# Minibinder substitutions against a pyridoxamine 5'-phosphate oxidase domain protein

The target is a pyridoxamine 5'-phosphate oxidase N-terminal domain-containing protein from Lactobacillales.

Target sequence: MNHENMTANDYLNLLVNDIHSTVLSTMGPDNRPKSRIIDMMLAKDGKLYFLTANFKPFYTQLQADPAVSITGRHGTDTMSSYAITVEGDVREIGTTYLADIMDQNPYMKELYPTPEKKATLSVFEVYQGTVAIFDLSVTPPYQAAFQLGN

Starting binder sequence: GRQAALAAARELLAVVAPYEAQIKAAFEAGDKERQMKLLQELDAVATPMVEEIKRKYPDELESLAEAPPDELSDDDRETFKNFKITEWQVLQ

In silico complex, binder last:
Amino acid sequence: MNHENMTANDYLNLLVNDIHSTVLSTMGPDNRPKSRIIDMMLAKDGKLYFLTANFKPFYTQLQADPAVSITGRHGTDTMSSYAITVEGDVREIGTTYLADIMDQNPYMKELYPTPEKKATLSVFEVYQGTVAIFDLSVTPPYQAAFQLGN
Amino acid sequence: GRQAALAAARELLAVVAPYEAQIKAAFEAGDKERQMKLLQELDAVATPMVEEIKRKYPDELESLAEAPPDELSDDDRETFKNFKITEWQVLQ
Repeated sequence: MNHENMTANDYLNLLVNDIHSTVLSTMGPDNRPKSRIIDMMLAKDGKLYFLTANFKPFYTQLQADPAVSITGRHGTDTMSSYAITVEGDVREIGTTYLADIMDQNPYMKELYPTPEKKATLSVFEVYQGTVAIFDLSVTPPYQAAFQLGN
Repeated sequence: GRQAALAAARELLAVVAPYEAQIKAAFEAGDKERQMKLLQELDAVATPMVEEIKRKYPDELESLAEAPPDELSDDDRETFKNFKITEWQVLQ
């Protein structure tokens, strides 16, 4: 990958399109980190978007403490991989972009095919923070960080 | 084998189905508090069942995921598809 002229939003697009499946960590009610696999659904204007169902403990954790850490890696071998980490704050935006997200991710329509299931979904926006890249697939290894929400 | 994994998946789906019927009814009635409670109860009941199936039948589940469509009956394909949807919702 050529990192020249890459923007924060370009790295968010890699996280959405190239990696997609990430580990997202939150602070639990016991002041200990909690993690799960979350698909990253959209990158737009330096912001990152994902979904969760409003009945999951994850949703409650985000409402109680909006700080998240999101990491994904592309590649099966460490020395030919790159990783993107987003650390930032989220806010709930309801169903904003949900239709577009579902259209761009058809598998979500199979998972949430009925109105009652779809009604449980809420969109979250990472509206400020940082995105960091670490690329071991290039020589020398590339590292950088960018601000989100400027 | 595959048949044991599918039988376990059918047992899971039999537990899920009454919850989904009640959740649909609560949604149609506008009863958000009841809908939320039922969803949380379903998640709590289904999670250990999904984990047990994955623990007991990992090779069978991989085999089912890789099976060409013509190797499975329509009923078995539907059972496995619904199991994968439930698994995904529990793990998310």

All structures and effects on binding are computed, not measured, and reflect how a structure prediction model rates the interface.

## 1. K81Y

With K81Y, the design scores about level with the starting binder. On binder helix 4, K81 only grazes target E110, whereas tyrosine hydrogen-bonds to it. Elsewhere, binder I23 gains packing on target E116, while binder W88 loses contact with target M108. These changes may offset one another. The starting binder remains the working design.

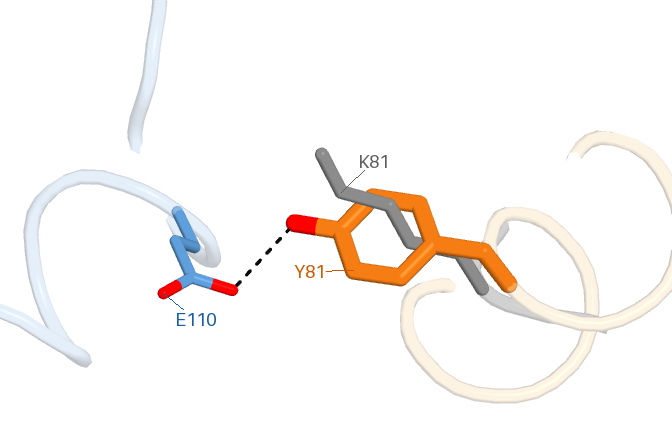
K81Y beside target E110, with the old side chain in gray, the new one in orange and the target in blue. Dashes in these pictures mark polar contacts in a single prediction; a bond that most other predictions lack is treated as absent in the text.

## 2. F27H and I85A

The modelled interface deteriorates with F27H and I85A. Binder F27, on helix 1, lies against target P115, E116 and A119, and the smaller, more polar histidine loses A119. On helix 4, alanine hardly reaches target L111, which isoleucine packs against. Reduced nonpolar contact at either site could be responsible, and neither substitution is kept.

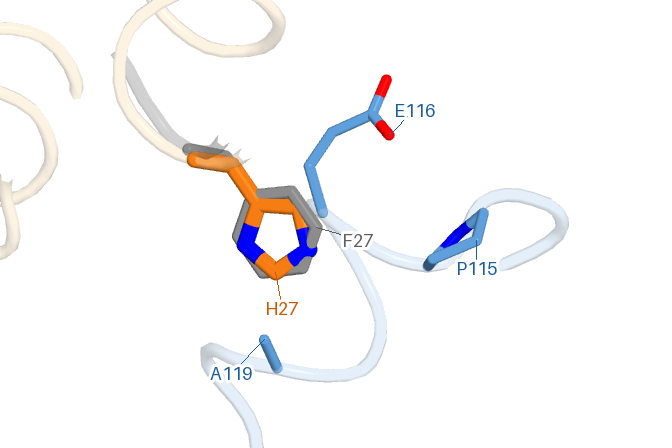
F27H with target P115, E116 and A119.

## 3. F27L and I85L

Combining F27L and I85L gives a design that scores far below the working design. Both positions stay hydrophobic, yet the binder can no longer be placed reliably, so its new contacts are unknown. Side-chain shape may matter against target P115, E116 and A119, against target L111, or at both sites.

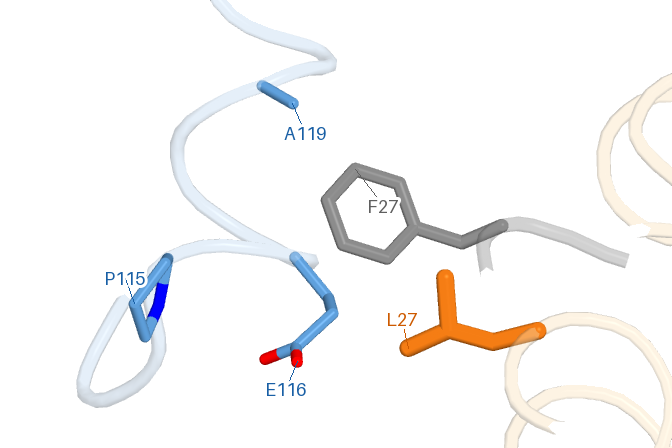
F27L near target P115, E116 and A119.

## 4. K24I and Q35N

With K24I and Q35N, the modelled interface deteriorates sharply. In the working design, K24 on helix 1 rests on target E116, and Q35 on helix 2 brushes target E116 and T120. The variant has no trustworthy pose. Removing a positive charge near a glutamate is one possible cost, but it cannot be separated from shortening the side chain at position 35.

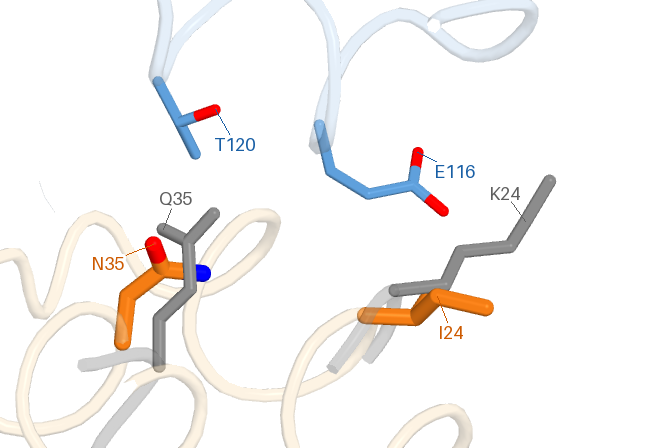
K24I and Q35N with target E116 and T120.

## 5. E20K and Q92V

The design carrying E20K and Q92V scores far below the working design. Binder E20, on helix 1, forms a salt bridge with target K117, while the terminal Q92 hydrogen-bonds to the backbone of target I37 and packs against target I38. Lysine at position 20 could repel target K117, though the variant's placement is too uncertain to show this.

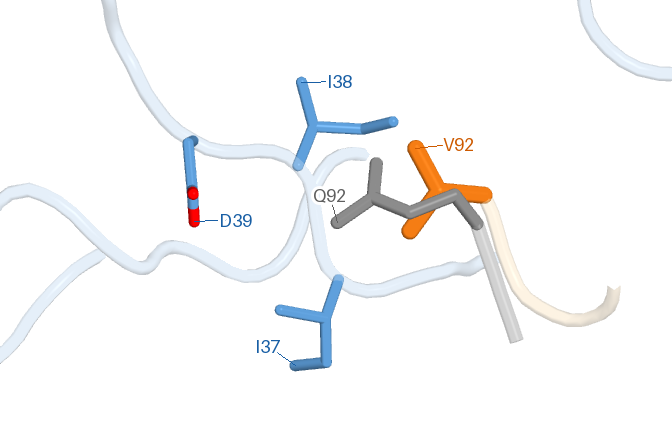
Q92V with target I37, I38 and D39.

## 6. Q92V

Q92V alone scores below the working design. Valine has no side-chain amide, and the contacts with target I37 and I38 give way to a backbone hydrogen bond with target T52, apparently a poor exchange. The decline is milder than in design 5, suggesting that E20K adds a penalty there.

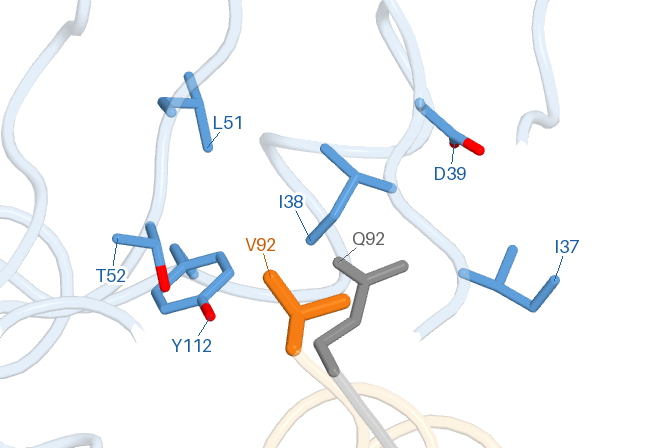
Q92V among target I37, I38, D39, L51, T52 and Y112.

## 7. E20Y and F27M

Under E20Y and F27M, the modelled interface deteriorates greatly. Tyrosine removes the charge that pairs with target K117, and methionine replaces the flat ring against target P115, E116 and A119 with a flexible chain. Either could weaken the predicted hold of helix 1, but no dependable pose is available to distinguish them.

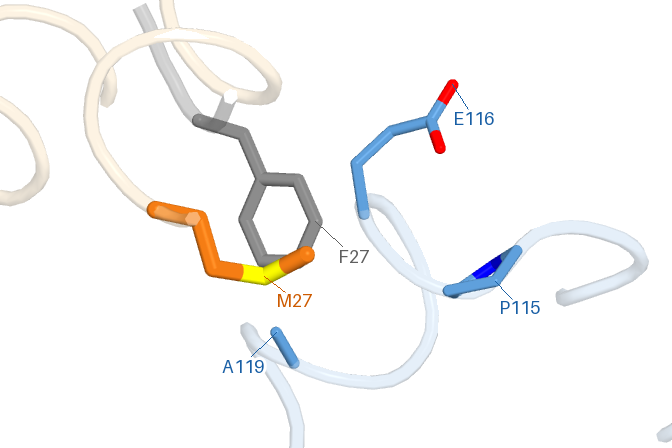
F27M with target P115, E116 and A119.

## 8. F27Y and I85W

F27Y together with I85W scores far below the working design. Tyrosine adds a hydroxyl to the ring near target A119, and tryptophan puts a much larger group opposite target L111. Crowding is plausible, although the model settles on no clear arrangement. The starting binder is still the working design.

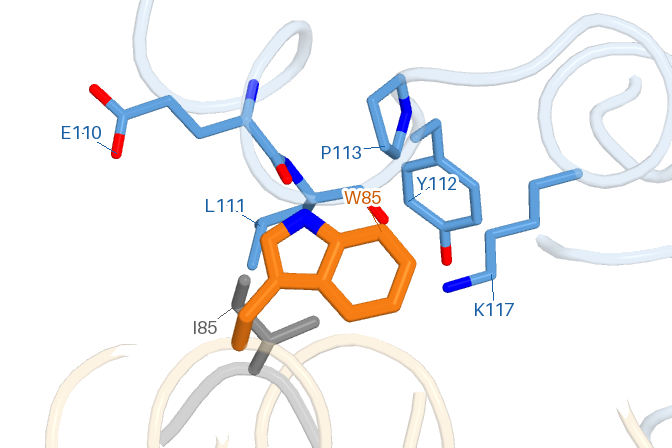
I85W laid onto the earlier design's pose, with target E110, L111, Y112, P113 and K117.

## 9. W88K

W88K leaves the design scoring about the same. On helix 4, tryptophan covers target M108, L111 and Y112, while lysine keeps only L111. Binder Q92 also loses its bond to target I37. New packing of binder I23 on target E116 and binder Q40 on target F55 may compensate. W88 is retained, though its broad contact appears replaceable here.

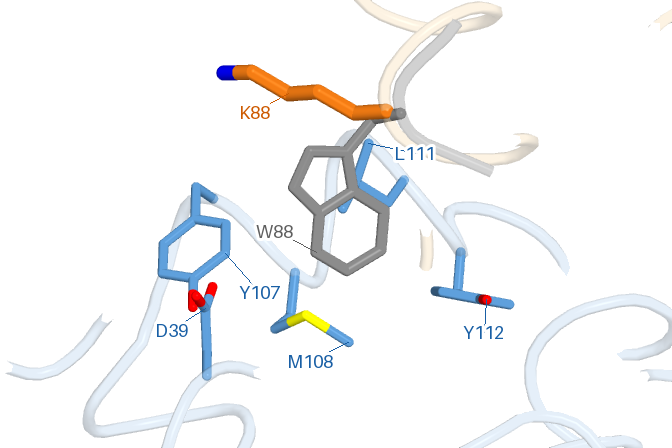
W88K with target D39, Y107, M108, L111 and Y112.

## 10. A9M and M36N

The modelled interface improves with A9M and M36N, and both enter the working design. Position 9, on helix 1, has no lasting target contact before or after. On helix 2, asparagine packs against target F55 as methionine does.

The contacts shift nearby: binder Q40 now lies against target F55 and hydrogen-bonds to its backbone. Binder D43 loses its packing on target F55 and K56, and binder V90 loses its backbone bond to K56. A resettling of helix 2 may explain the gain, but neither substitution can be credited alone.

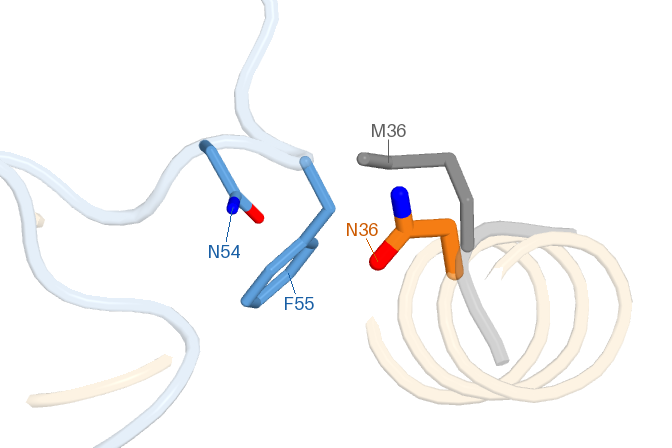
M36N beside target N54 and F55.

## 11. Q35F and D43M

With Q35F and D43M, the design scores below the working design. On helix 2, phenylalanine trades a hydrogen bond to the target E116 backbone for packing on E116 and T120. Methionine trades the salt bridge with target K56 for packing on target F55, which binder Q40 no longer contacts. Binder L39 and Q92 gain contacts, but the additions apparently do not repay the lost polar interactions.

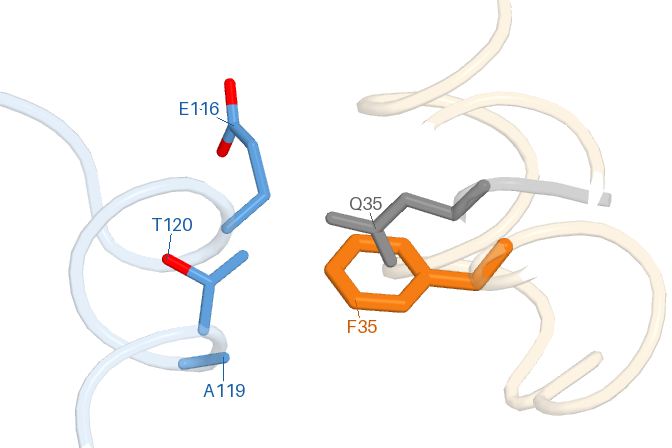
Q35F with target E116, A119 and T120.

## 12. P68S and Q92H

The pair P68S and Q92H scores above the working design and is carried forward. Loop position 68 makes no persistent target contact in either form, and histidine preserves glutamine's hydrogen bond to the target I37 backbone. Binder V90 regains its backbone bond to target K56. That may help, but the contacts do not reveal which substitution is responsible.

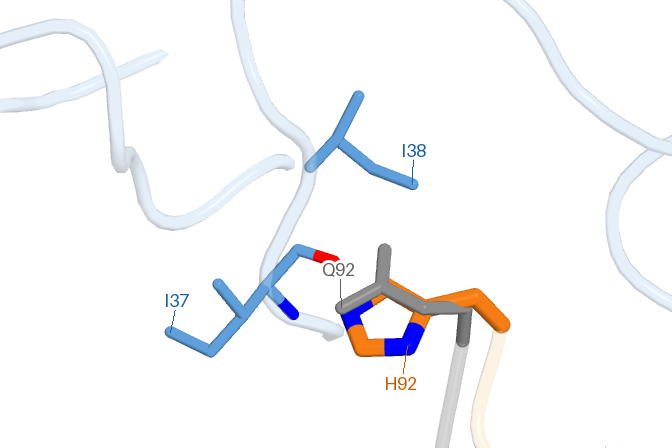
Q92H beside target I37 and I38.

## 13. L39E

L39E improves the modelled interface and joins the working design. On helix 2, glutamate keeps leucine's packing against target F55 and K117 and adds a salt bridge to K117. Its methylene groups seem to supply enough packing while carrying a complementary charge to the lysine.

Binder N36 also picks up packing on target F55, and target Y112 gains a hydrogen bond from binder W88 and packing from binder Q89. Binder H92 loses its bond to target I37, so that bond appears dispensable here.

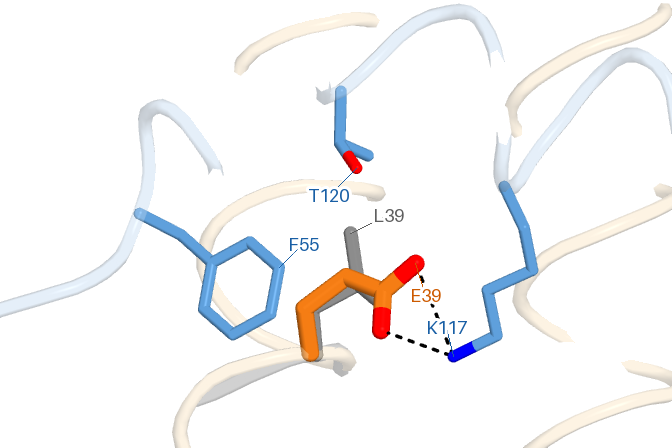
L39E with target F55, K117 and T120.

## 14. K84R and I85L

K84R with I85L scores far below the working design. On helix 4, arginine loses lysine's glancing contact with target L111, while leucine at position 85 still packs there. Further along, binder W88 loses its hydrogen bond to target Y112, Q89 its packing on that tyrosine, and V90 its backbone bond to target K56. These conservative substitutions may disturb how the helix end sits. Design 3 also contains I85L, but neither design isolates it.

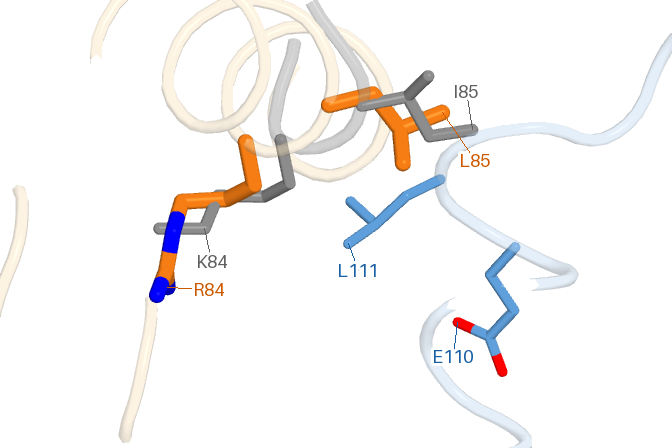
K84R and I85L with target E110 and L111.

## 15. E39D and V90L

The modelled interface deteriorates when E39D and V90L are combined. Aspartate still touches target F55 but loses both packing and the salt bridge with target K117, suggesting that the charge needs glutamate's reach. Binder L90 keeps the backbone bond to target K56. Also lost are the hydrogen bonds from binder Q40 to target F55 and from binder W88 to target Y112, along with binder Q89's packing on Y112. A contribution from V90L cannot be excluded.

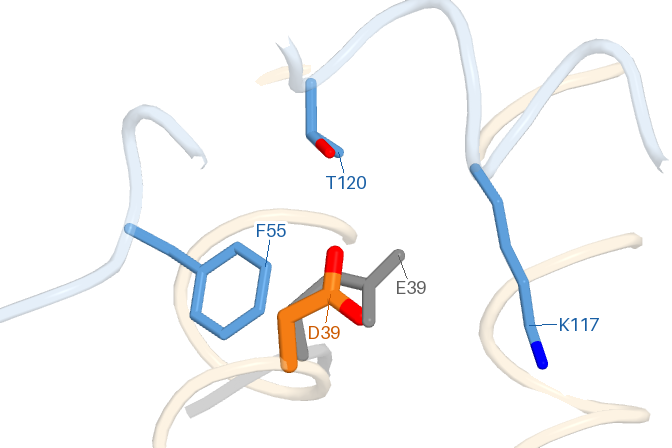
E39D with target F55, K117 and T120.

## 16. Q35N and E39Y

The design with Q35N and E39Y scores far below the working design. The shorter asparagine loses the hydrogen bond to the target E116 backbone. Tyrosine packs against target F55, K117 and T120 but cannot form a salt bridge, and binder E20 loses its bridge to K117 too.

Binder N36 and Q89 gain hydrogen bonds to target N54 and K117, respectively, while W88 and Q89 lose theirs to target Y112 and L111. Leaving K117 without its acidic partners probably contributes, though the substitutions are not separated.

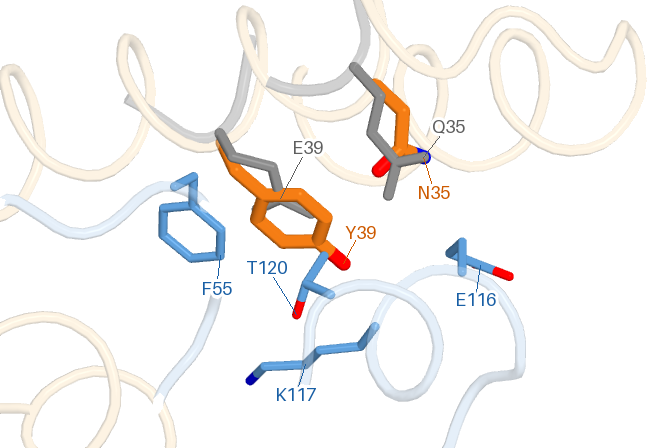
Q35N and E39Y with target F55, E116, K117 and T120.

## The resulting binder and what the predictions favor

Design 13 is the best overall. It carries A9M, M36N, L39E, P68S and Q92H, scores far above the starting binder and has a confidently predicted interface.

Final sequence: GRQAALAAMRELLAVVAPYEAQIKAAFEAGDKERQNKLEQELDAVATPMVEEIKRKYPDELESLAEASPDELSDDDRETFKNFKITEWQVLH

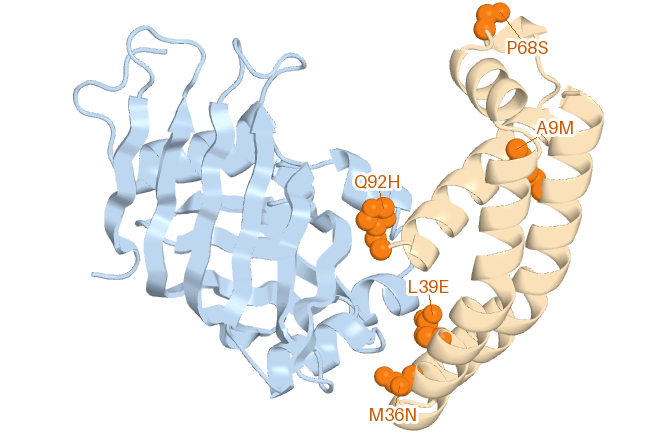
The whole final complex, with the target in pale blue, the binder in pale orange and side chains that differ from the start as orange spheres.

The predictions favor acidic binder residues opposite the target's lysines: E20 and E39 at K117, and D43 at K56. Glutamate at position 39 has the clearest support, because its benefit appears in a single substitution.

They also favor keeping binder F27's aromatic ring against target P115, E116 and A119, with I23 and K24 packed alongside on E116, and the branched binder I85 against target L111. Every design altering position 27 or 85 scores lower, although all contain paired substitutions.

Amide side chains complete the modelled interface. Binder Q35, Q40 and Q89 hydrogen-bond to the target backbone at E116, F55 and L111, respectively, and binder N36 rests on F55. Binder Q89 and V90 make backbone bonds to target K56. Binder W88 covers target Y107, M108, L111 and Y112, although lysine is tolerated there in the starting binder.

The predictions argue against removing the acidic charges, shortening the side chains at binder positions 35 and 39, placing valine at position 92, or exchanging polar pairings for hydrophobic bulk.